# Mutating a minibinder against a DUF3291 domain-containing protein

Target, a DUF3291 domain-containing protein: MSHRYHLAQVNIARARAPMDHPLMRGFVEQLAPINALAEASPGFVWRLQTEEGDATSIQAFDDPQIIVNLSLWDSLEALRDYVYAGPHLELLKQRKEWMEKVDGPSLALWWLPAGQLPTLEDARRALQSLAERGSTAEAFSFARPFAAPSTQSLPA

Starting binder, the first template: SEAELLAEFARLMRELVESSDPEEVFDRLVDLTGSDDERFYRFFYQMPPEEQAHLADVMLELQGFQ

In silico complex, binder last:
Amino acid sequence: MSHRYHLAQVNIARARAPMDHPLMRGFVEQLAPINALAEASPGFVWRLQTEEGDATSIQAFDDPQIIVNLSLWDSLEALRDYVYAGPHLELLKQRKEWMEKVDGPSLALWWLPAGQLPTLEDARRALQSLAERGSTAEAFSFARPFAAPSTQSLPA
Amino acid sequence: SEAELLAEFARLMRELVESSDPEEVFDRLVDLTGSDDERFYRFFYQMPPEEQAHLADVMLELQGFQ
């Protein structure tokens, strides 16, 4: 019983064009490889996806070009190690071809009891919490992290 | 020289922590290393842990895919 909580991660980005536009072809072609890298990473638990295997068709916000990435990891270290993977860095170098800056907070982390899945409503709440209050136990960042409740001593 | 590049990388990492445009600083870090991933991470892992954490936030924020 080593993980009483999973680390939830959300980030949002705004695509420069609809997913079926030729400008986005390079981005769409990379989704399966990069998602496979995440799934193969130690400590990966789950990611939001449709039947097509990615999240690009999920409309979580009023703007249909906002892409939501939502995932669960065993620990901060597991997510960090994936972020530092070489193929991930290569895609970040190309991001401007496909993505625009989002105004306001675009990344949040929080702990979720193991066995539960995060919802889009949870994700919106976490982003709003971080925007309004900065890092707290409800939503935080790597720069100002909060420990999982399971790292606190629990009675037997 | 390698030493001069590392010193500038360290200066940019400190700038990242307080920048109002951390995405721009990330791009400068990539450019400084000649877009060489091996050099990027060789320098990166020499930076203070708190600065590494700031860059991890930036990289996740820039991620447009899963």

All structures and binding effects described here are predicted by computation, not measured.

## Mutant 1

Q: Binder Tyr45 rests against target Tyr84, and binder Met59 against target Val83 and Leu92. What does p.Tyr45Met + p.Met59Tyr do?

A: Predicted binding is essentially unchanged, and the template stays. Met45 makes no lasting target contact, while Tyr59 keeps both of methionine's partners, which suggests room for a ring there.

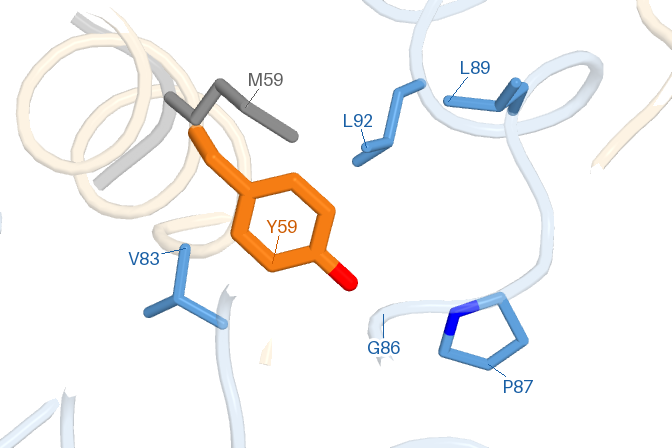
Binder p.Met59Tyr, with the old side chain in gray, the new in orange, and target residues including Val83 and Leu92 in blue. Throughout, dashed lines are the polar contacts of just the one model drawn; the text counts only contacts that most of the models share.

## Mutant 2

Q: Binder Ala56 touches target Tyr84 and Phe142. Binder Asp57 lies against target Leu107 and hydrogen-bonds to Ser141 and the backbone of Phe142 and Ala143. How does p.Ala56Ser + p.Asp57Lys fare?

A: Predicted affinity decreases, so neither mutation is kept. Ser56 touches only target Tyr84, and Lys57 only Phe142, with the hydrogen bonds gone. Lysine cannot accept bonds from backbone amides as a carboxylate can, a likely cause, although the serine may contribute.

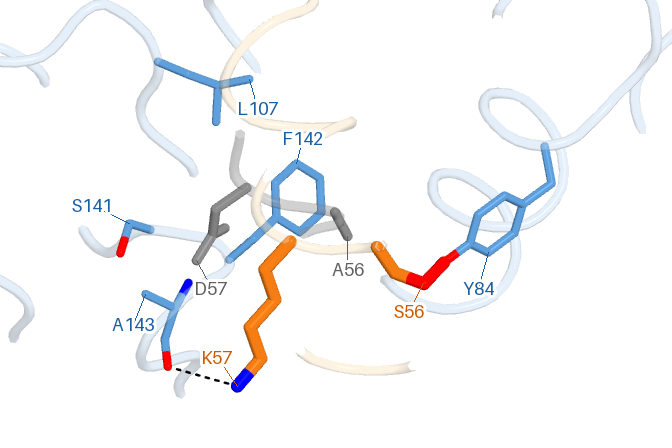
Binder p.Ala56Ser + p.Asp57Lys beside target Tyr84, Ser141, Phe142 and Ala143.

## Mutant 3

Q: The backbone of binder loop residue Ser35 hydrogen-bonds to target Lys93, and binder Tyr45 meets target Tyr84. What follows from p.Ser35Leu + p.Tyr45Phe?

A: Predicted binding is improved, and this becomes the template. Leu35 loses the hydrogen bond and only grazes target His88, Glu90 and Lys93. Phe45 still meets target Tyr84, so the hydroxyl appears dispensable, and binder Gln63 gains contact with target Pro87. The contacts do not clearly explain the gain.

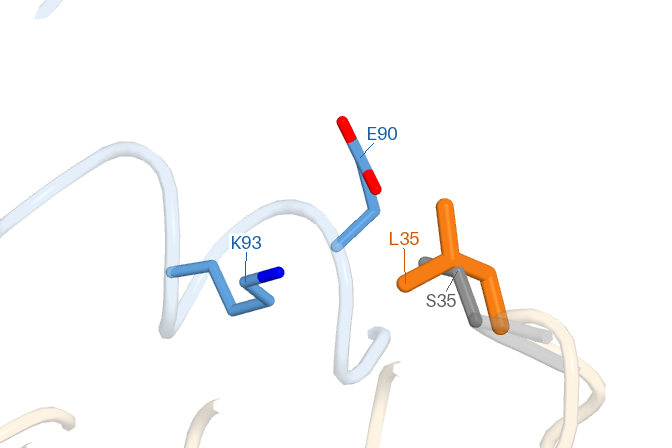
Binder p.Ser35Leu near target Glu90 and Lys93.

## Mutant 4

Q: Binder Asp37, in helix 3, touches target His88 and Leu89, while binder Leu62, in helix 4, only brushes target Leu92 and Arg95. What is the effect of p.Asp37Glu + p.Leu62Ala?

A: Predicted affinity increases, and both mutations join the template. Glu37 hydrogen-bonds to target His88 and the Leu89 backbone, and Ala62 settles against target Leu92 and Arg95. Longer reach at 37 and less bulk at 62 could each help, but neither is tested alone.

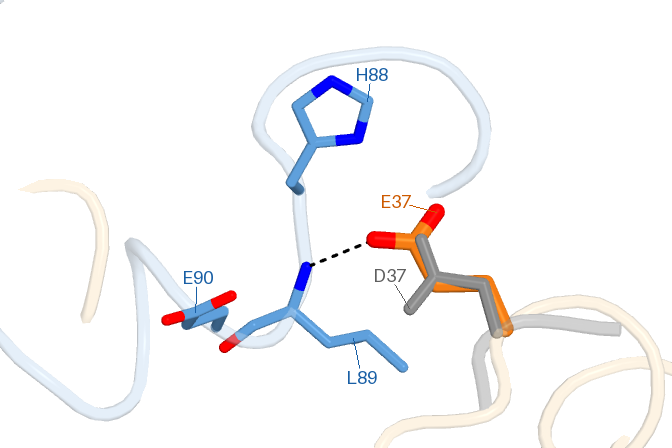
Binder p.Asp37Glu with target His88, Leu89 and Glu90.

## Mutant 5

Q: Binder Leu60, in helix 4, sits among target Gln9, Leu79, Val83, Leu107 and Phe142. What happens with p.Leu60His?

A: The mutation is predicted to be harmful and is dropped. His60 keeps those neighbors and adds a hydrogen bond to target Gln9, while binder Gln63 loses its bond to target Tyr82. Burying a polar ring in this mostly hydrophobic pocket probably costs more than the new bond repays.

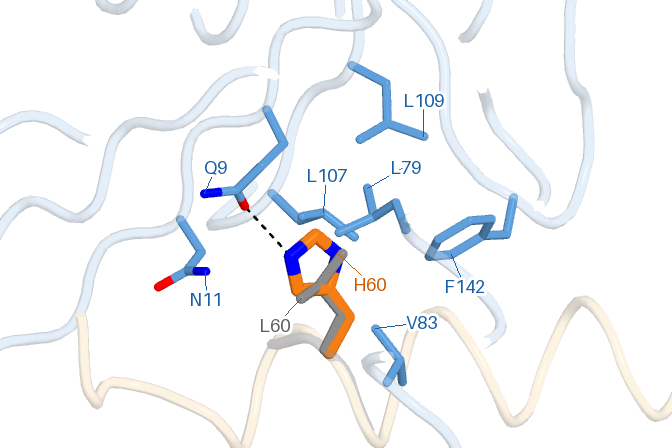
Binder p.Leu60His among target Gln9, Leu79, Val83, Leu107 and Phe142.

## Mutant 6

Q: Binder Glu23, in helix 2, forms a salt bridge with target Arg95 and touches Lys101. Binder Phe40 leans on target Leu89. How does p.Glu23Leu + p.Phe40Leu compare?

A: Predicted binding is reduced, and the template stands. Leu23 touches target Arg95 without pairing charges. Leu40 still reaches target Leu89, but binder Phe26 and Tyr41 no longer do. Either the missing charge or the looser aromatic cluster could be responsible.

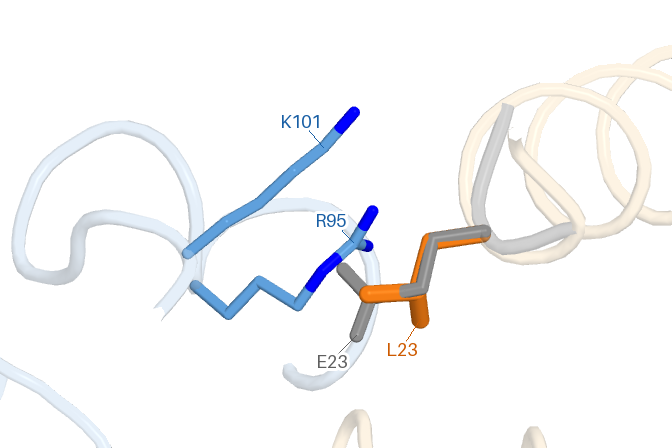
Binder p.Glu23Leu beside target Arg95 and Lys101.

## Mutant 7

Q: Binder Phe40 contacts target Leu89. Binder Gln63, in the C-terminal tail, hydrogen-bonds to target Tyr82 and touches Pro87 and Leu92. What does p.Phe40Tyr + p.Gln63Ala do?

A: Predicted affinity decreases, and the pair is set aside. Tyr40 keeps its contact, but Ala63 only skims target Phe27 and Leu92. Losing glutamine's reach and hydrogen bond is a plausible cause, though the added hydroxyl at 40 may also matter.

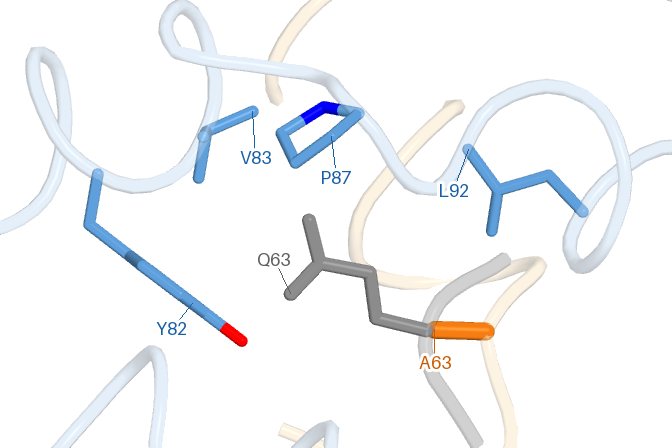
Binder p.Gln63Ala with target Tyr82, Val83, Pro87 and Leu92.

## Mutant 8

Q: Binder Glu37 hydrogen-bonds to target His88 and the Leu89 backbone. Binder Phe65 nestles among target Phe27, Gln30, Ile34, Leu91 and Trp98. What comes of p.Glu37Lys + p.Phe65Tyr?

A: This pair is predicted to be harmful and is not kept. Lys37 loses the hydrogen bonds and hardly reaches target Leu89. Tyr65 touches target Phe27, Leu31 and Ile34, leaving its other partners. Both the charge reversal and a hydroxyl in a largely nonpolar patch may be costly.

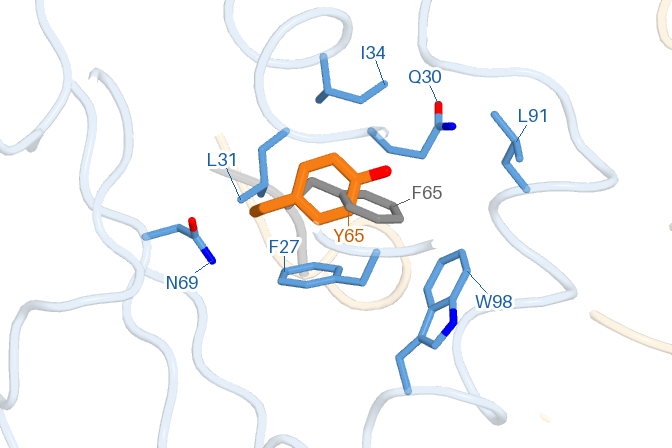
Binder p.Phe65Tyr among target Phe27, Leu31, Ile34, Leu91 and Trp98.

## Mutant 9

Q: Binder Tyr41, in helix 3, lies against target Tyr84 and Leu89 and hydrogen-bonds to the Tyr84 backbone. How does p.Tyr41His fare?

A: Predicted binding is reduced, so tyrosine stays. His41 has only slight contact with target Tyr84, and binder Phe26, Met59 and Ala62 lose hydrophobic contacts too. The shorter side chain probably cannot both reach the target backbone and cover Leu89.

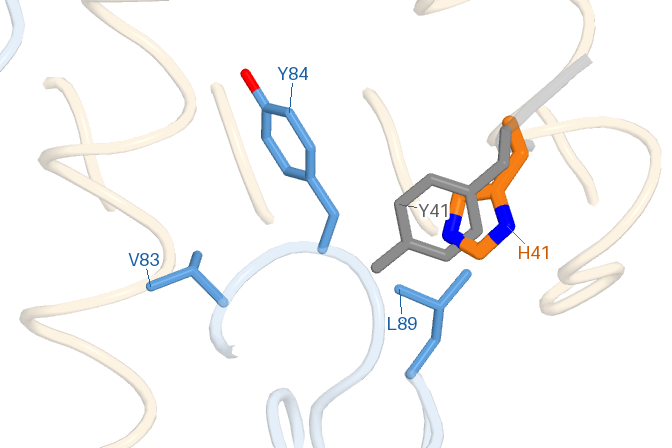
Binder p.Tyr41His near target Val83, Tyr84 and Leu89.

## Mutant 10

Q: Binder Asp57 touches target Leu107 and bonds to Ser141 and the backbone of Phe142 and Ala143. What is the effect of p.Asp57Gln?

A: Predicted affinity decreases, and the template keeps aspartate. Gln57 preserves the backbone bonds but loses target Ser141 and Leu107. Together with the lysine result, this suggests that the target loop prefers a short, negatively charged acceptor.

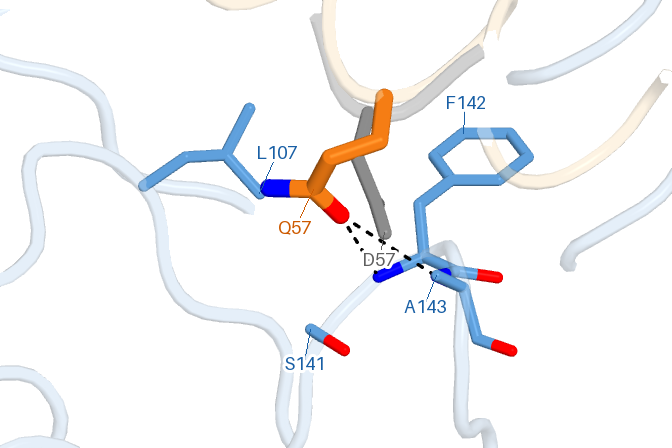
Binder p.Asp57Gln with target Leu107, Ser141, Phe142 and Ala143.

## Mutant 11

Q: Binder Glu23 pairs with target Arg95, and binder Glu37 bonds to target His88 and Leu89. What happens with p.Glu23Gln + p.Glu37Lys?

A: The combination is predicted to be harmful and is discarded. Gln23 replaces the salt bridge with a hydrogen bond, while Lys37 leaves glutamate's partners for the backbone of target Gly86. Lys37 is shared with mutant 8, which points to it as a cause without isolating it.

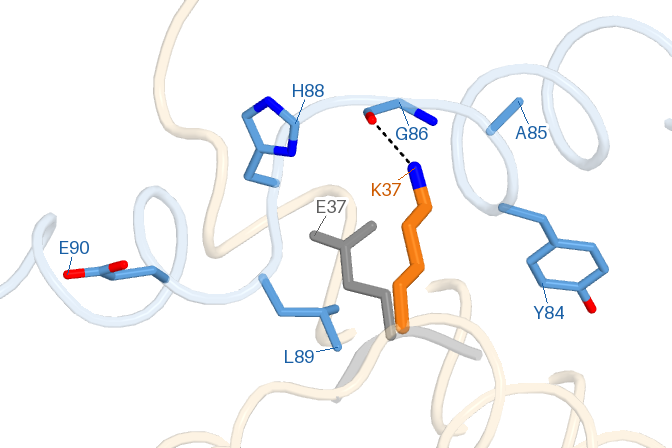
Binder p.Glu37Lys beside target Gly86, His88 and Leu89.

## Mutant 12

Q: Binder Leu60 occupies the pocket lined by target Leu79, Val83, Leu107 and Phe142. Binder Gln66 touches target Asn69 and bonds to it through its own backbone. How does p.Leu60Tyr + p.Gln66Ala compare?

A: Predicted binding is reduced, leaving the template as it is. Tyr60 adds hydrogen bonds to target Gln9 and Asn11, but binder Asp57 loses its bond to target Ser141. Ala66 only grazes target Asn35 and Asn69. The larger ring may displace its neighbors, and the trimmed terminal side chain may add to the loss.

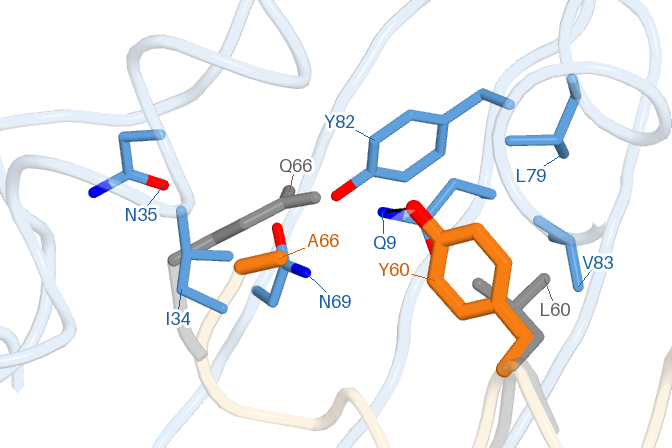
Binder p.Leu60Tyr + p.Gln66Ala with target Gln9, Asn35, Asn69, Leu79 and Val83.

## Mutant 13

Q: Binder Ala53 touches target Phe142, and binder Phe65 covers the patch around target Phe27, Ile34 and Trp98. What does p.Ala53Gly + p.Phe65Gly do?

A: The pair is predicted to be harmless but brings no gain, so the template stays. Gly53 makes only faint contact. Gly65 gives up the patch, and its backbone bonds to target Asn11. A more flexible tail might compensate, but the contacts do not really explain why losing the ring is tolerated.

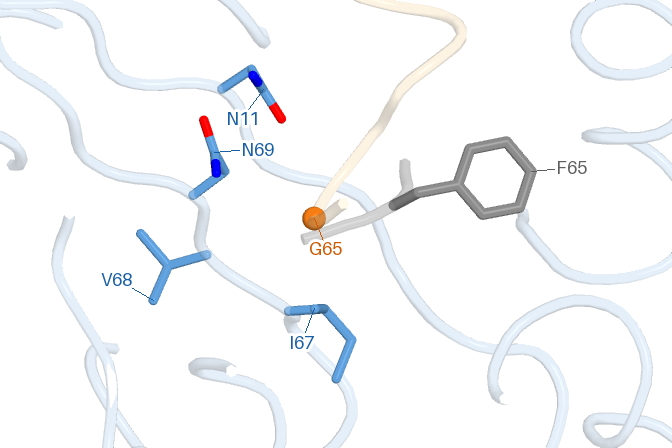
Binder p.Phe65Gly near target Asn11, Ile67, Val68 and Asn69, with the old binder overlaid on the new pose.

## Mutant 14

Q: Binder Gly64, in the tail, hydrogen-bonds through its backbone to target Asn69. What follows from p.Gly64Leu?

A: Predicted affinity increases, making this the new template. Leu64 retains that bond and reaches target Ala13 and Met99. Nearby, the backbones of binder Leu60 and Gln63 gain bonds to target Asn11 and Asn69, respectively, while binder Gln66 loses its bond to Asn69. Leucine probably helps by covering nonpolar surface that glycine leaves open.

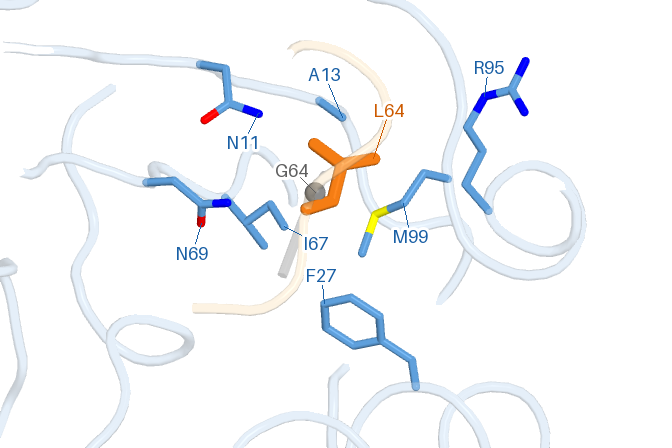
Binder p.Gly64Leu among target Asn11, Ala13, Asn69 and Met99.

## Mutant 15

Q: Binder Gln63 hydrogen-bonds to target Asn11, Asn69 and Tyr82. Binder Gln66 touches target Arg47 and Asn69 and bonds to Asn35 and the backbone of Leu48, Ala55 and Leu70. How does p.Gln63Asn + p.Gln66His fare?

A: Predicted binding is reduced, and neither mutation is kept. Of those bonds, Asn63 retains only the one to target Tyr82, and His66 only the one to target Asn35, now lying along Ile67, Val68 and Asn69. Glutamine's length and flexible amide seem to suit one or both sites better.

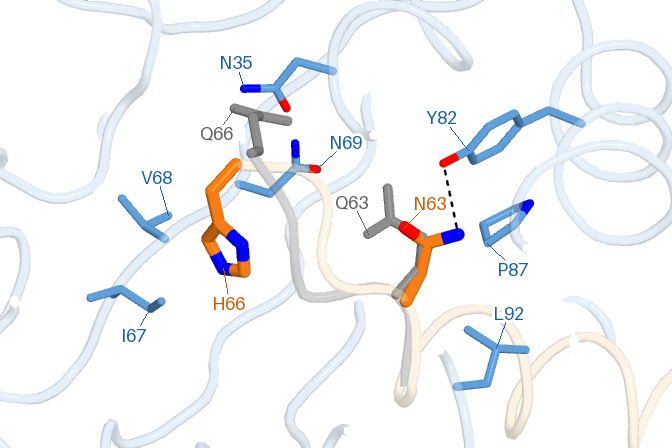
Binder p.Gln63Asn + p.Gln66His with target Asn35, Ile67, Asn69, Tyr82 and Pro87.

## Mutant 16

Q: Binder Glu23 forms a salt bridge with target Arg95, and binder Leu64 contacts target Ala13 and Met99. What comes of p.Glu23Gln + p.Leu64Val?

A: Predicted binding is about unchanged, and the template is retained. Gln23 hydrogen-bonds to target Arg95. Val64 touches target Phe27 and Met99 and keeps the bond to Asn69. A neutral amide at 23 and a smaller aliphatic group at 64 appear adequate, strengthening the suspicion of Lys37 in mutant 11.

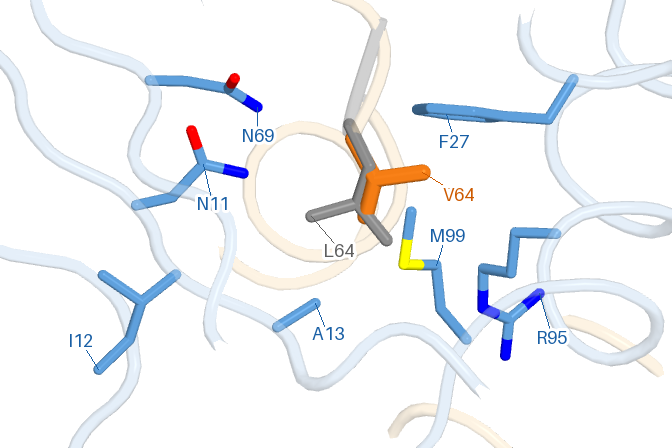
Binder p.Leu64Val beside target Ala13, Phe27, Asn69 and Met99.

## Mutant 17

Q: Binder Phe45 rests on target Tyr84, and binder Phe65 on target Phe27, Gln30, Ile34, Leu91 and Trp98. What is the effect of p.Phe45Met + p.Phe65Tyr?

A: Predicted affinity decreases, so the template stands. Met45 has no steady partner, and Tyr65 exchanges target Leu91 for Leu31. Met45 is tolerated in mutant 1, whereas Tyr65 also appears in mutant 8, making tyrosine the likelier cause. Since Gly65 is tolerated, a poorly placed hydroxyl may cost more than an absent ring.

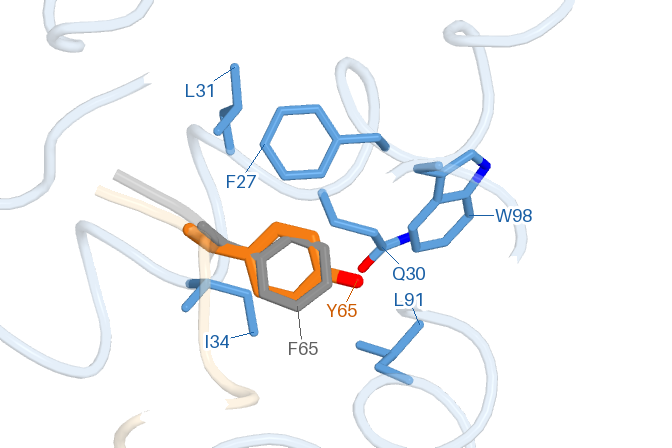
Binder p.Phe65Tyr with target Phe27, Gln30, Leu31, Ile34, Leu91 and Trp98.

## The best predicted design

Mutant 14 is the overall best, with predicted binding greatly improved over the start. It carries p.Ser35Leu + p.Asp37Glu + p.Tyr45Phe + p.Leu62Ala + p.Gly64Leu.

Final binder: SEAELLAEFARLMRELVESSDPEEVFDRLVDLTGLDEERFYRFFFQMPPEEQAHLADVMLEAQLFQ

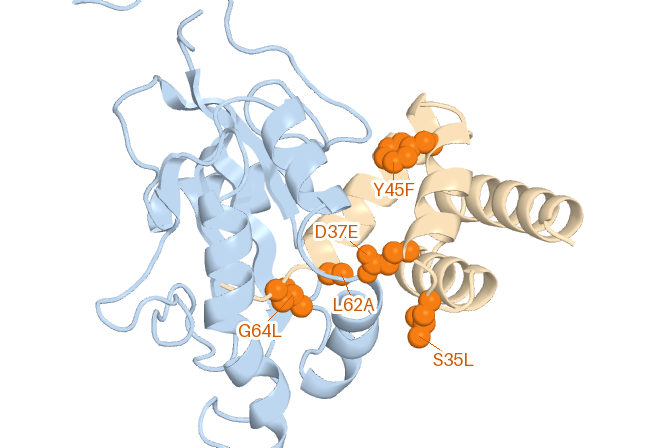
The whole final complex, with the target in pale blue, the binder in pale orange and side chains that differ from the start as orange spheres.

## What this target wants from a binder

Single mutations give the clearest guidance. The predictions favor binder Tyr41 over histidine against target Tyr84 and Leu89, and a short carboxylate at 57 for the target loop from Ser141 to Ala143. They favor leucine at 60 in the hydrophobic pocket, and an aliphatic side chain at 64 against target Met99.

Paired mutations, less decisively, favor glutamate at 37 beside target His88, alanine at 62, Leu35 together with Phe45, and glutamines at 63 and 66 for the tail's hydrogen bonds. Phe40 and an acid or amide at 23 are the safer choices, while binder positions 53 and 59 appear more tolerant.

The predictions favor avoiding lysine at binder positions 37 and 57, glutamine at 57, polar rings at 60, tyrosine at 65, and shortened side chains at 63 and 66.